Engineer: The target is a DUF4258 domain-containing protein from Hyphomicrobiales, with this sequence: MSNILRRVQTLVRSGDYIVSRHGFRELAADDIVAEEALGGIEAAFVVEEYLESRKEPSVLVLQYDRGGRPIHVMWGVPRNAGRPAILVTAYRPAPERWSNDFKRRLK

The starting nanobody, numbered sequentially along its chain, is: QVQLQESGGGLVQAGGSLRLSCAASGTTSSIIWSGWYRQAPGKERELVAGISDGGRTNYADSVKGRFTISRDNAKNTVYLQMNSLKPEDTAVYYCAVLEDQGSRDGSFEFYWGQGTQVTVSS

Computed backbone of the complex, before any changes:
Amino acid sequence: MSNILRRVQTLVRSGDYIVSRHGFRELAADDIVAEEALGGIEAAFVVEEYLESRKEPSVLVLQYDRGGRPIHVMWGVPRNAGRPAILVTAYRPAPERWSNDFKRRLK
Amino acid sequence: QVQLQESGGGLVQAGGSLRLSCAASGTTSSIIWSGWYRQAPGKERELVAGISDGGRTNYADSVKGRFTISRDNAKNTVYLQMNSLKPEDTAVYYCAVLEDQGSRDGSFEFYWGQGTQVTVSS
Repeated sequence: MSNILRRVQTLVRSGDYIVSRHGFRELAADDIVAEEALGGIEAAFVVEEYLESRKEPSVLVLQYDRGGRPIHVMWGVPRNAGRPAILVTAYRPAPERWSNDFKRRLK
Repeated sequence: QVQLQESGGGLVQAGGSLRLSCAASGTTSSIIWSGWYRQAPGKERELVAGISDGGRTNYADSVKGRFTISRDNAKNTVYLQMNSLKPEDTAVYYCAVLEDQGSRDGSFEFYWGQGTQVTVSS
């Protein structure tokens, strides 16, 4: 299991997270129930990790809503302190931009 | 762009109180979260308290009931009221903010202050 994903799961369980304003808008735009994005982290699959950029460490994960529809969620964690977790964005992955299983970027 | 200036640190006896201030300037309307971290020599930096733009707060277990984070939006300033101080609270205290640019790409930046020393003598 990814170290950053394990960290995010721990933080979300303990309530040590925030949802960015952009994250709230993206959830609403794609009709994603926030509770499903938060609760679904426990069974999430890592799609991409962004650990070595100059931006804060982050992870893009794949999860599914109760209707079996795919959701991508991006979480950030501050580099020097490890909390809080930040839900940076969430969206339903477009089939033209992602593999059939939504685990690989096509571009 | 956000700039942070901490103040209010110093030397205090155990049981005493201090209030730390963190004044923010620049794109302060884009700040969605502010926090205080601390770092003792040879230790990792740890979150002490955080506050969201909606007012939700979060505290380290070791400071619950003794420390209070608050925000004055008119002054763009975040405060940490530290009561019942213990020698174990001795550290450099850092203000931090998360800026959300509001862009579609989800960019955010985490800004740190330079730190202010708090020393609690027994």

Analyst: All structures and binding effects here are computed estimates, and none has been checked by experiment.

Engineer: What does Asp53→Glu do in the nanobody's CDR2?

Analyst: Predicted affinity is about the same, so the starting design remains the incumbent. Both acids form a salt bridge with the target's Arg21. The longer side chain adds no new partner, and the binder's Ile31 loses its backbone hydrogen bond to that arginine.

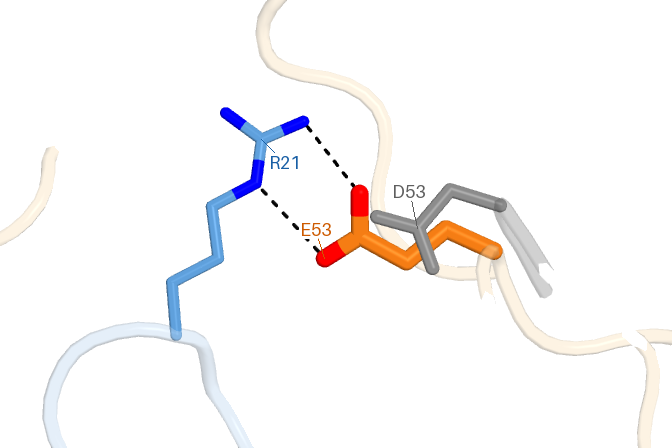
Asp53→Glu beside the target's Arg21, with the old side chain in gray, the new one in orange and target residues in blue. Each close-up shows one of several predicted models, with close polar atoms joined by dashes; some don't hold up in repeat predictions, and the text doesn't count them.

Engineer: And the same substitution in CDR3, Asp100→Glu?

Analyst: Computed binding goes up, and this mutant becomes the incumbent. Aspartate hydrogen-bonds to the backbone of the target's Arg21. Glutamate keeps that bond, adds one to the backbone of His22, and rests against Ser20 and Arg21. The extra methylene probably lets the carboxylate reach the start of this target helix, where exposed backbone NH groups suit a negative charge. The binder's Ser103 also gains a backbone hydrogen bond to the target's Arg25.

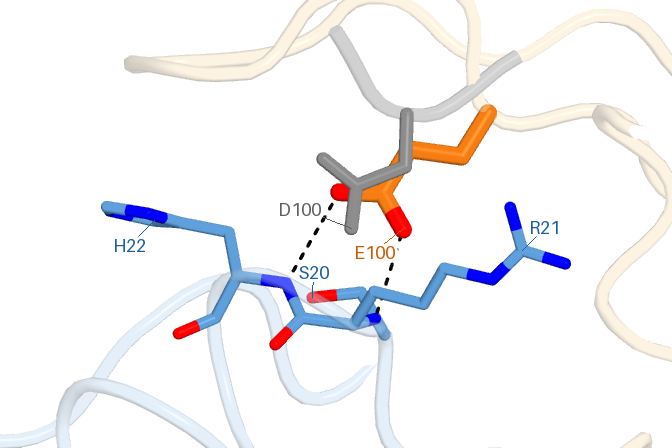
Asp100→Glu with the target's Ser20, Arg21 and His22.

Engineer: What happens with Phe108→Gly, further along CDR3?

Analyst: The modelled interaction gets much weaker. The phenyl ring lies across the target's Ser20, Glu56, Ile86 and Val88, while glycine only grazes the target's Lys55, and the nanobody settles into a different position. The ring appears to anchor CDR3 on the hydrophobic strand residues Ile86 and Val88. Glycine leaves them without that cover and may also loosen the loop.

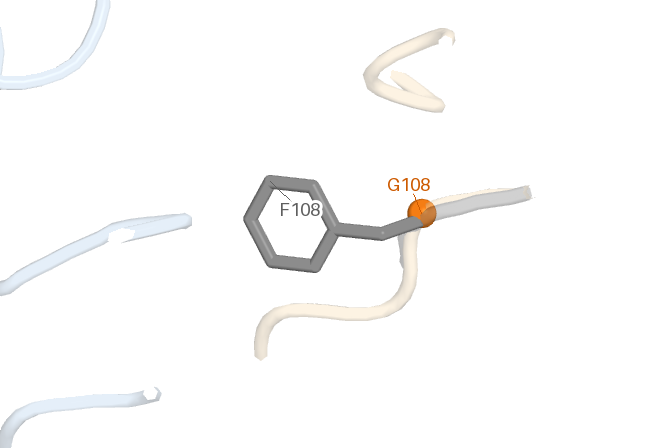
Phe108→Gly, with the old binder overlaid on the new pose and no target residue near enough to draw.

Engineer: How does Ser52→Ala in CDR2 fare?

Analyst: Predicted binding is essentially unchanged, and the incumbent stays. Serine and alanine both just brush the target's Ile18. The hydroxyl has no hydrogen bond to the target to lose, which may be why it is dispensable.

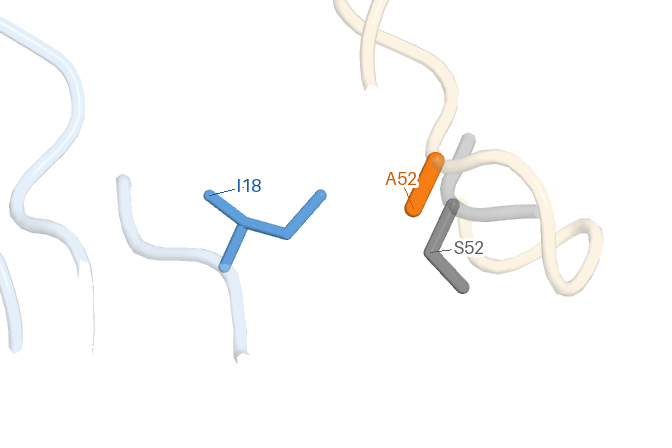
Ser52→Ala next to the target's Ile18.

Engineer: What about Ser103→Ala in CDR3?

Analyst: The predicted effect is neutral, so serine is kept. Ser103 makes backbone hydrogen bonds with the target's His22 and Arg25, whereas alanine has only a glancing contact with Arg25. The binder's Trp112 meanwhile meets the target's Arg83. Either that compensates, or those hydrogen bonds contribute little.

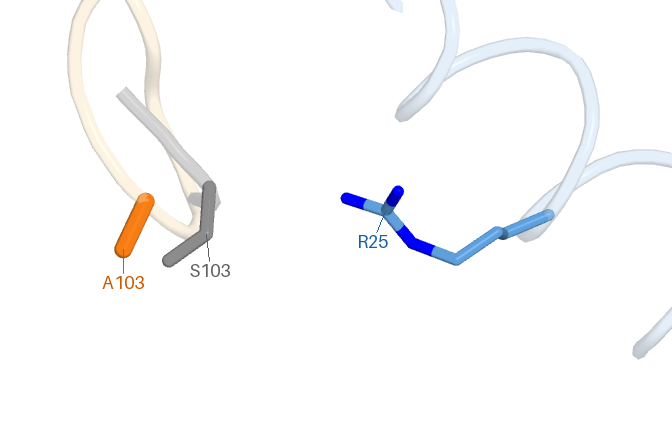
Ser103→Ala near the target's Arg25.

Engineer: Back in CDR2, what does Arg56→Phe give?

Analyst: Predicted affinity is lower. In this incumbent the arginine only skims the target's Tyr17, and phenylalanine finds no lasting partner. The more visible change is at the binder's Glu100, which loses its packing against the target's Arg21 and its hydrogen bond to the His22 backbone. The cost may therefore be indirect, though the contacts don't show how it would spread.

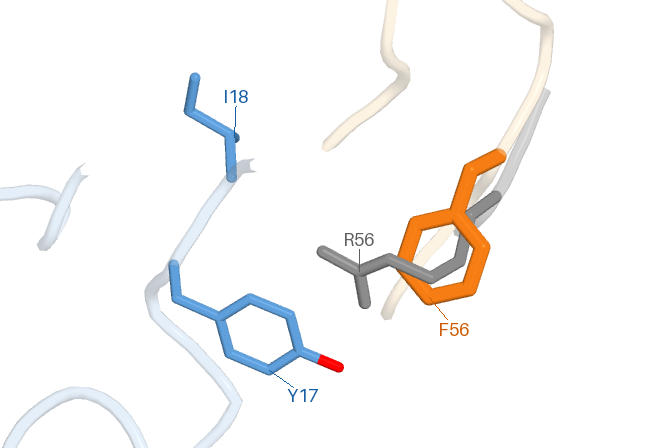
Arg56→Phe with the target's Tyr17 and Ile18.

Engineer: And a branched side chain with Ser52→Ile?

Analyst: Computed binding holds level, and the mutation is not adopted. Isoleucine turns serine's faint contact with the target's Ile18 into proper hydrophobic packing. The binder's Arg56 also bonds to the backbone of the target's Gly15, and the binder's Phe108 exchanges Ser20 for Gly76 and Pro78 on the target. None of it yields a net gain, so position 52 looks permissive.

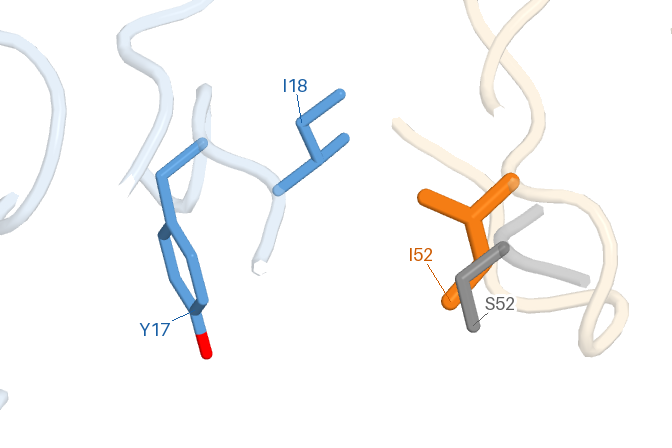
Ser52→Ile with the target's Tyr17 and Ile18.

Engineer: What comes of Glu100→Asn?

Analyst: Predicted binding is far weaker. Asparagine hydrogen-bonds to the target's His22, but gives up glutamate's hold on the Arg21 and His22 backbone and its packing against Ser20 and Arg21. The nanobody moves, and CDR1 suffers: its Ser29 and Ile31 lose backbone hydrogen bonds to the target's Arg21, and its Ile32 leaves the target's Ile18. Asparagine is both shorter and uncharged, so either difference could be responsible.

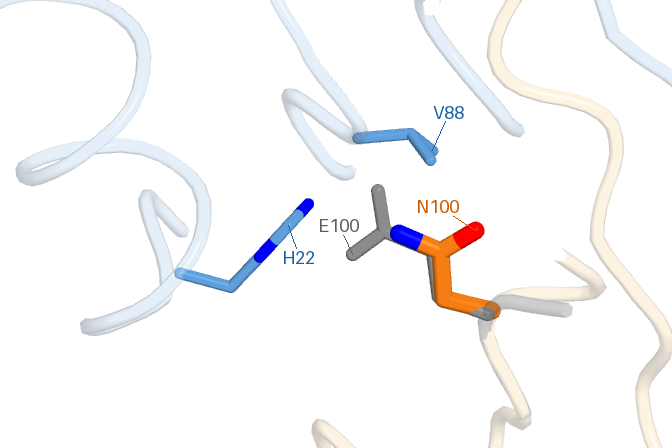
Glu100→Asn with the target's His22 and Val88, the old binder superimposed on the new pose.

Engineer: In CDR1, how does Ile32→Trp turn out?

Analyst: The modelled interaction gets weaker. Tryptophan retains isoleucine's contacts with the target's Ile18, Ser20 and Arg21 and extends to Ile86, but the binding pose changes. The binder's Glu100 lets go of the target's Arg21 and His22 backbone and forms a salt bridge with Arg25 instead. The bulky indole seems to gain its own contact by displacing a more valuable arrangement.

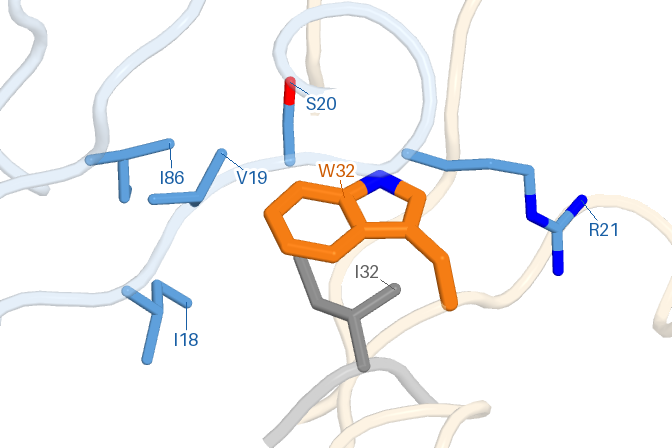
Ile32→Trp among the target's Ile18, Val19, Ser20, Arg21 and Ile86.

Engineer: What does Asp53→Glu do now that Glu100 is in place?

Analyst: Predicted affinity is higher, making this mutant the new incumbent. Glutamate preserves the salt bridge with the target's Arg21 and now also lies against that residue. The binder's Trp112 gains contact with the target's Ala81, while the binder's Ile31 again loses its bond to Arg21. Since this mutation was neutral with Asp100, its value apparently depends on context, perhaps because both glutamates engage the same arginine.

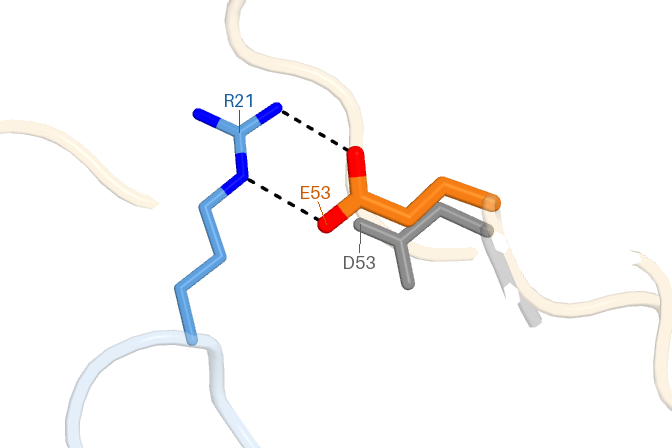
Asp53→Glu facing the target's Arg21.

Engineer: What about Leu98→Val in CDR3?

Analyst: Computed binding goes up sharply, and the incumbent now carries Val98 along with both glutamates. Leucine contacts the target's Ile86, whereas valine sits against Ile18, another hydrophobic strand residue. The binder's Glu53 loses its packing with the target's Arg21, and the binder's Ser103 loses its bond to the target's Arg25. A compact, beta-branched side chain may fit better here, but the contacts don't account for so large a gain.

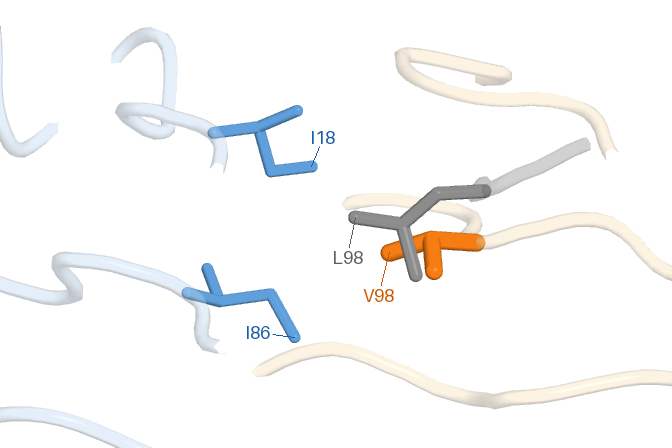
Leu98→Val with the target's Ile18 and Ile86.

Engineer: How does Phe110→Tyr do, also in CDR3?

Analyst: The predicted effect is strongly negative. Phenylalanine rests on the target's Pro78 and Ala81. Tyrosine keeps Pro78 but leaves Ala81 for Glu56, Pro84 and Ile86, and the binder's Phe108 loses the target's Glu56 and Gly76. The tyrosine may be intruding on its neighbour's space, or placing a hydroxyl in largely nonpolar surroundings with no hydrogen bond to the target in return.

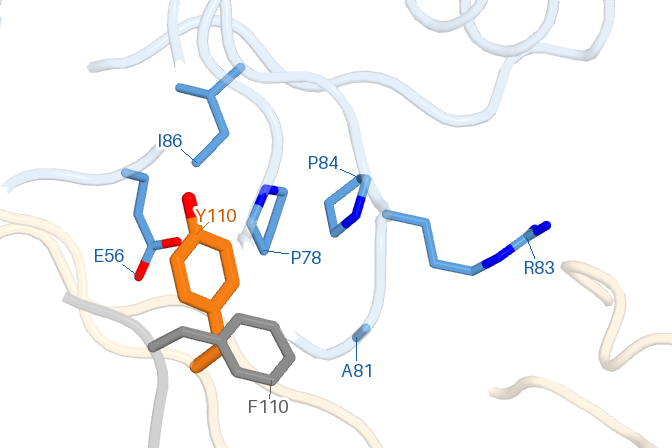
Phe110→Tyr with the target's Glu56, Pro78, Ala81, Arg83, Pro84 and Ile86.

Engineer: And Arg56→Gln?

Analyst: Predicted affinity hardly moves, so arginine stays. In the current incumbent it hydrogen-bonds to the backbone of the target's Gly15 and Tyr17 and leans on Tyr17. Glutamine makes no persistent contact, and the binder's Val98 also slips off the target's Ile18. Arginine's bonds thus seem to add little, possibly because water can satisfy those backbone groups equally well.

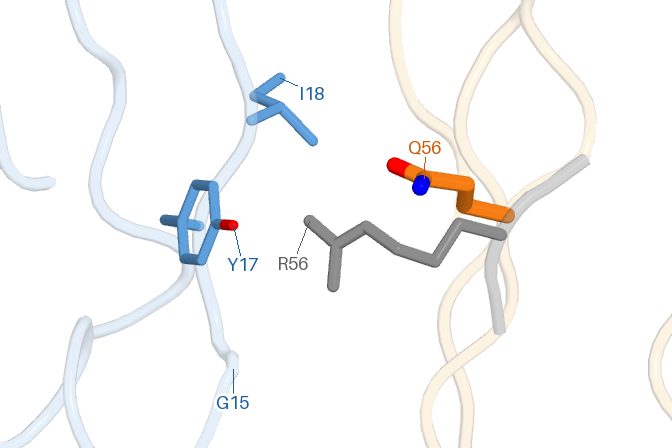
Arg56→Gln with the target's Gly15, Tyr17 and Ile18.

Engineer: What is the result of Arg56→Phe on this incumbent?

Analyst: Predicted binding is much weaker. The contacts with the target's Gly15 and Tyr17 disappear, and the ring is found against the target's Phe24, outside the incumbent's site. Glutamine loses the same contacts without penalty, so the trouble is more likely the aromatic ring itself, which may favor a poorer arrangement.

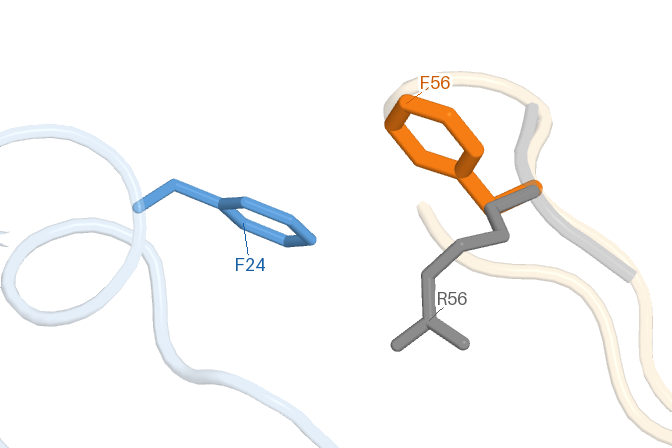
Arg56→Phe beside the target's Phe24, with the old binder overlaid on the new pose.

Engineer: What does a polar residue do in Phe108→Asn?

Analyst: Computed binding goes down. Phenylalanine here covers the target's Glu56, Gly76, Pro78, Ile86 and Val88. Asparagine hydrogen-bonds to Glu56 and still touches Ile86, but abandons the rest. The binder's Trp33 also loses the target's Pro84, and the framework's Tyr37 loses Ala81 and its bond to the Arg83 backbone on the target. Taken with glycine, this suggests that the patch needs broad nonpolar coverage, which new hydrogen bonds don't replace.

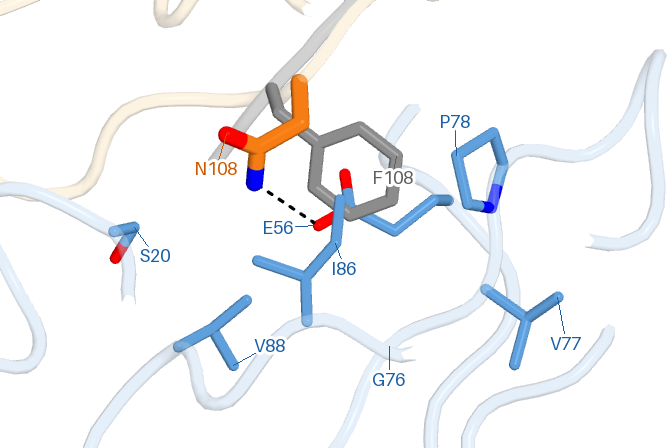
Phe108→Asn with the target's Ser20, Glu56, Gly76, Val77, Pro78, Ile86 and Val88.

Engineer: How about Gly106→Pro in the same loop?

Analyst: The modelled interaction is about as strong as before, and glycine is retained. It lightly touches the target's Ser20, His22 and Val88, while proline fits more closely against His22 and Val88. However, the binder's Glu100 loses contact with the target's Ser20, and the binder's Arg104 loses its backbone hydrogen bond to His22. The gains and losses may simply cancel.

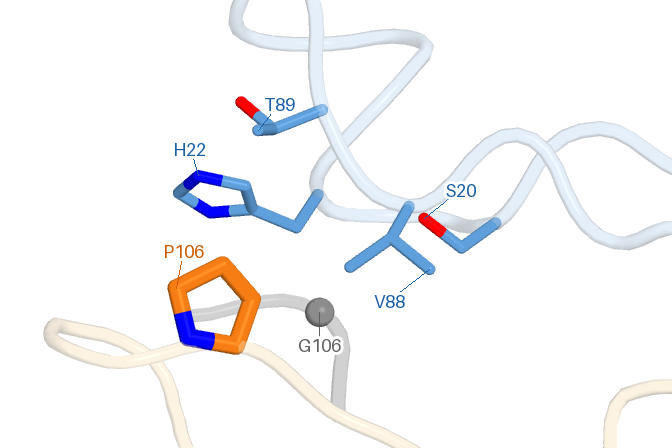
Gly106→Pro with the target's Ser20, His22, Val88 and Thr89.

Engineer: And Arg56→Pro?

Analyst: Computed binding shows no real change, leaving the incumbent in place. Like glutamine, proline drops the contacts with the target's Gly15 and Tyr17, and the binder's Val98 comes away from the target's Ile18. This supports the inference that position 56 needs neither a positive charge nor hydrogen bonds to the target, even though it is sensitive to phenylalanine.

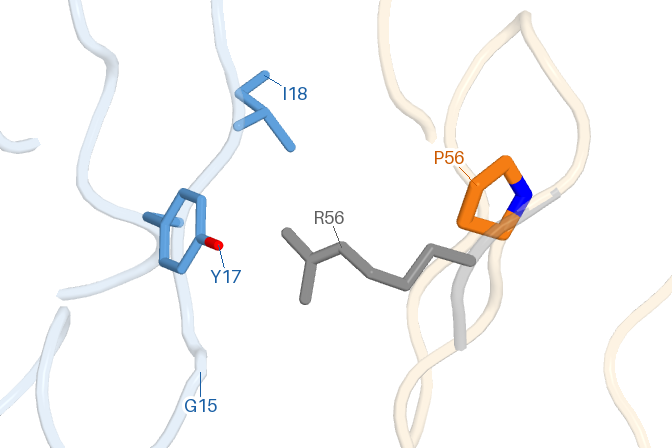
Arg56→Pro with the target's Gly15, Tyr17 and Ile18.

Engineer: What happens on restoring the original residue with Glu100→Asp?

Analyst: Predicted affinity is far lower. Aspartate still bonds to the backbone of the target's Arg21, but loses the His22 backbone bond and the packing against Ser20 and Arg21. The charge is the same, so reach is the likely cause, which also fits the result with the similarly short asparagine.

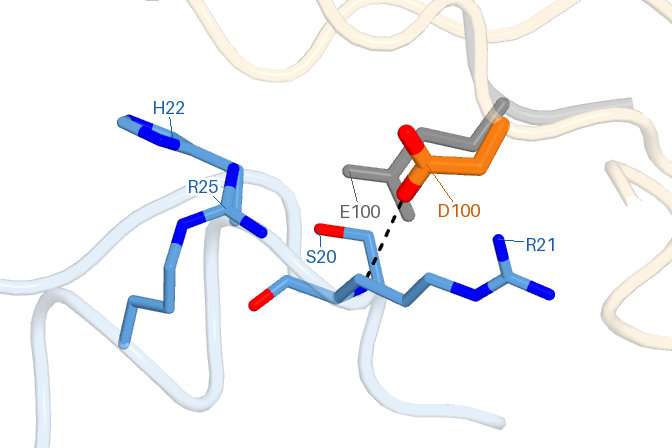
Glu100→Asp with the target's Ser20, Arg21, His22 and Arg25.

Engineer: Which design comes out best overall?

Analyst: The mutant Asp53→Glu/Leu98→Val/Asp100→Glu, whose predicted binding is far stronger than the starting nanobody's and whose interface is modelled with confidence. Its sequence is: QVQLQESGGGLVQAGGSLRLSCAASGTTSSIIWSGWYRQAPGKERELVAGISEGGRTNYADSVKGRFTISRDNAKNTVYLQMNSLKPEDTAVYYCAVVEEQGSRDGSFEFYWGQGTQVTVSS

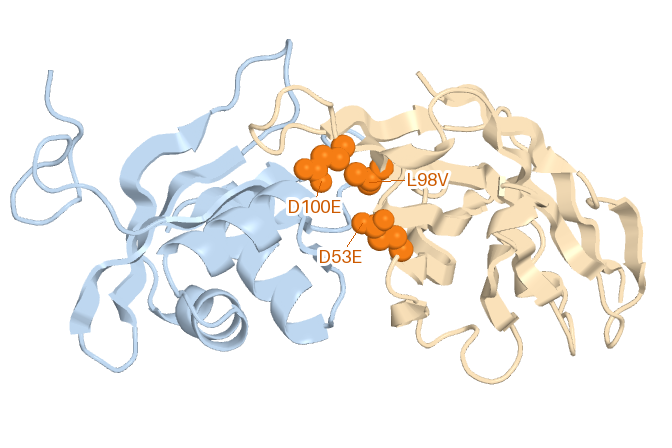
The final complex, with the target in pale blue, the binder in pale orange and the side chains that differ from the start as orange spheres.

Engineer: So what does this target want from a binder?

Analyst: The predictions favor long acidic side chains around the target's Arg21. The binder's Glu100 reaches the backbone of Arg21 and His22, and with it present, Glu53 is preferred over aspartate as the salt-bridge partner.

They also favor well-fitted hydrophobic residues on the adjoining strands and loop: the binder's Val98 and Ile32 near the target's Ile18, Phe108 over Ile86 and Val88, and Phe110 on Pro78 and Ala81. The binder's Trp33, Tyr37, Leu47 and Trp112 line the target's loop from Ala81 to Pro84, though their own importance is untested.

Binder positions 52, 103 and 106 tolerate the substitutions tried, and 56 accepts glutamine or proline. The predictions argue against a shorter side chain at 100, a small or polar one at 108, tryptophan at 32, tyrosine at 110 and phenylalanine at 56. Extra contacts at one position appear to be a poor trade when they dislodge Glu100 or Phe108.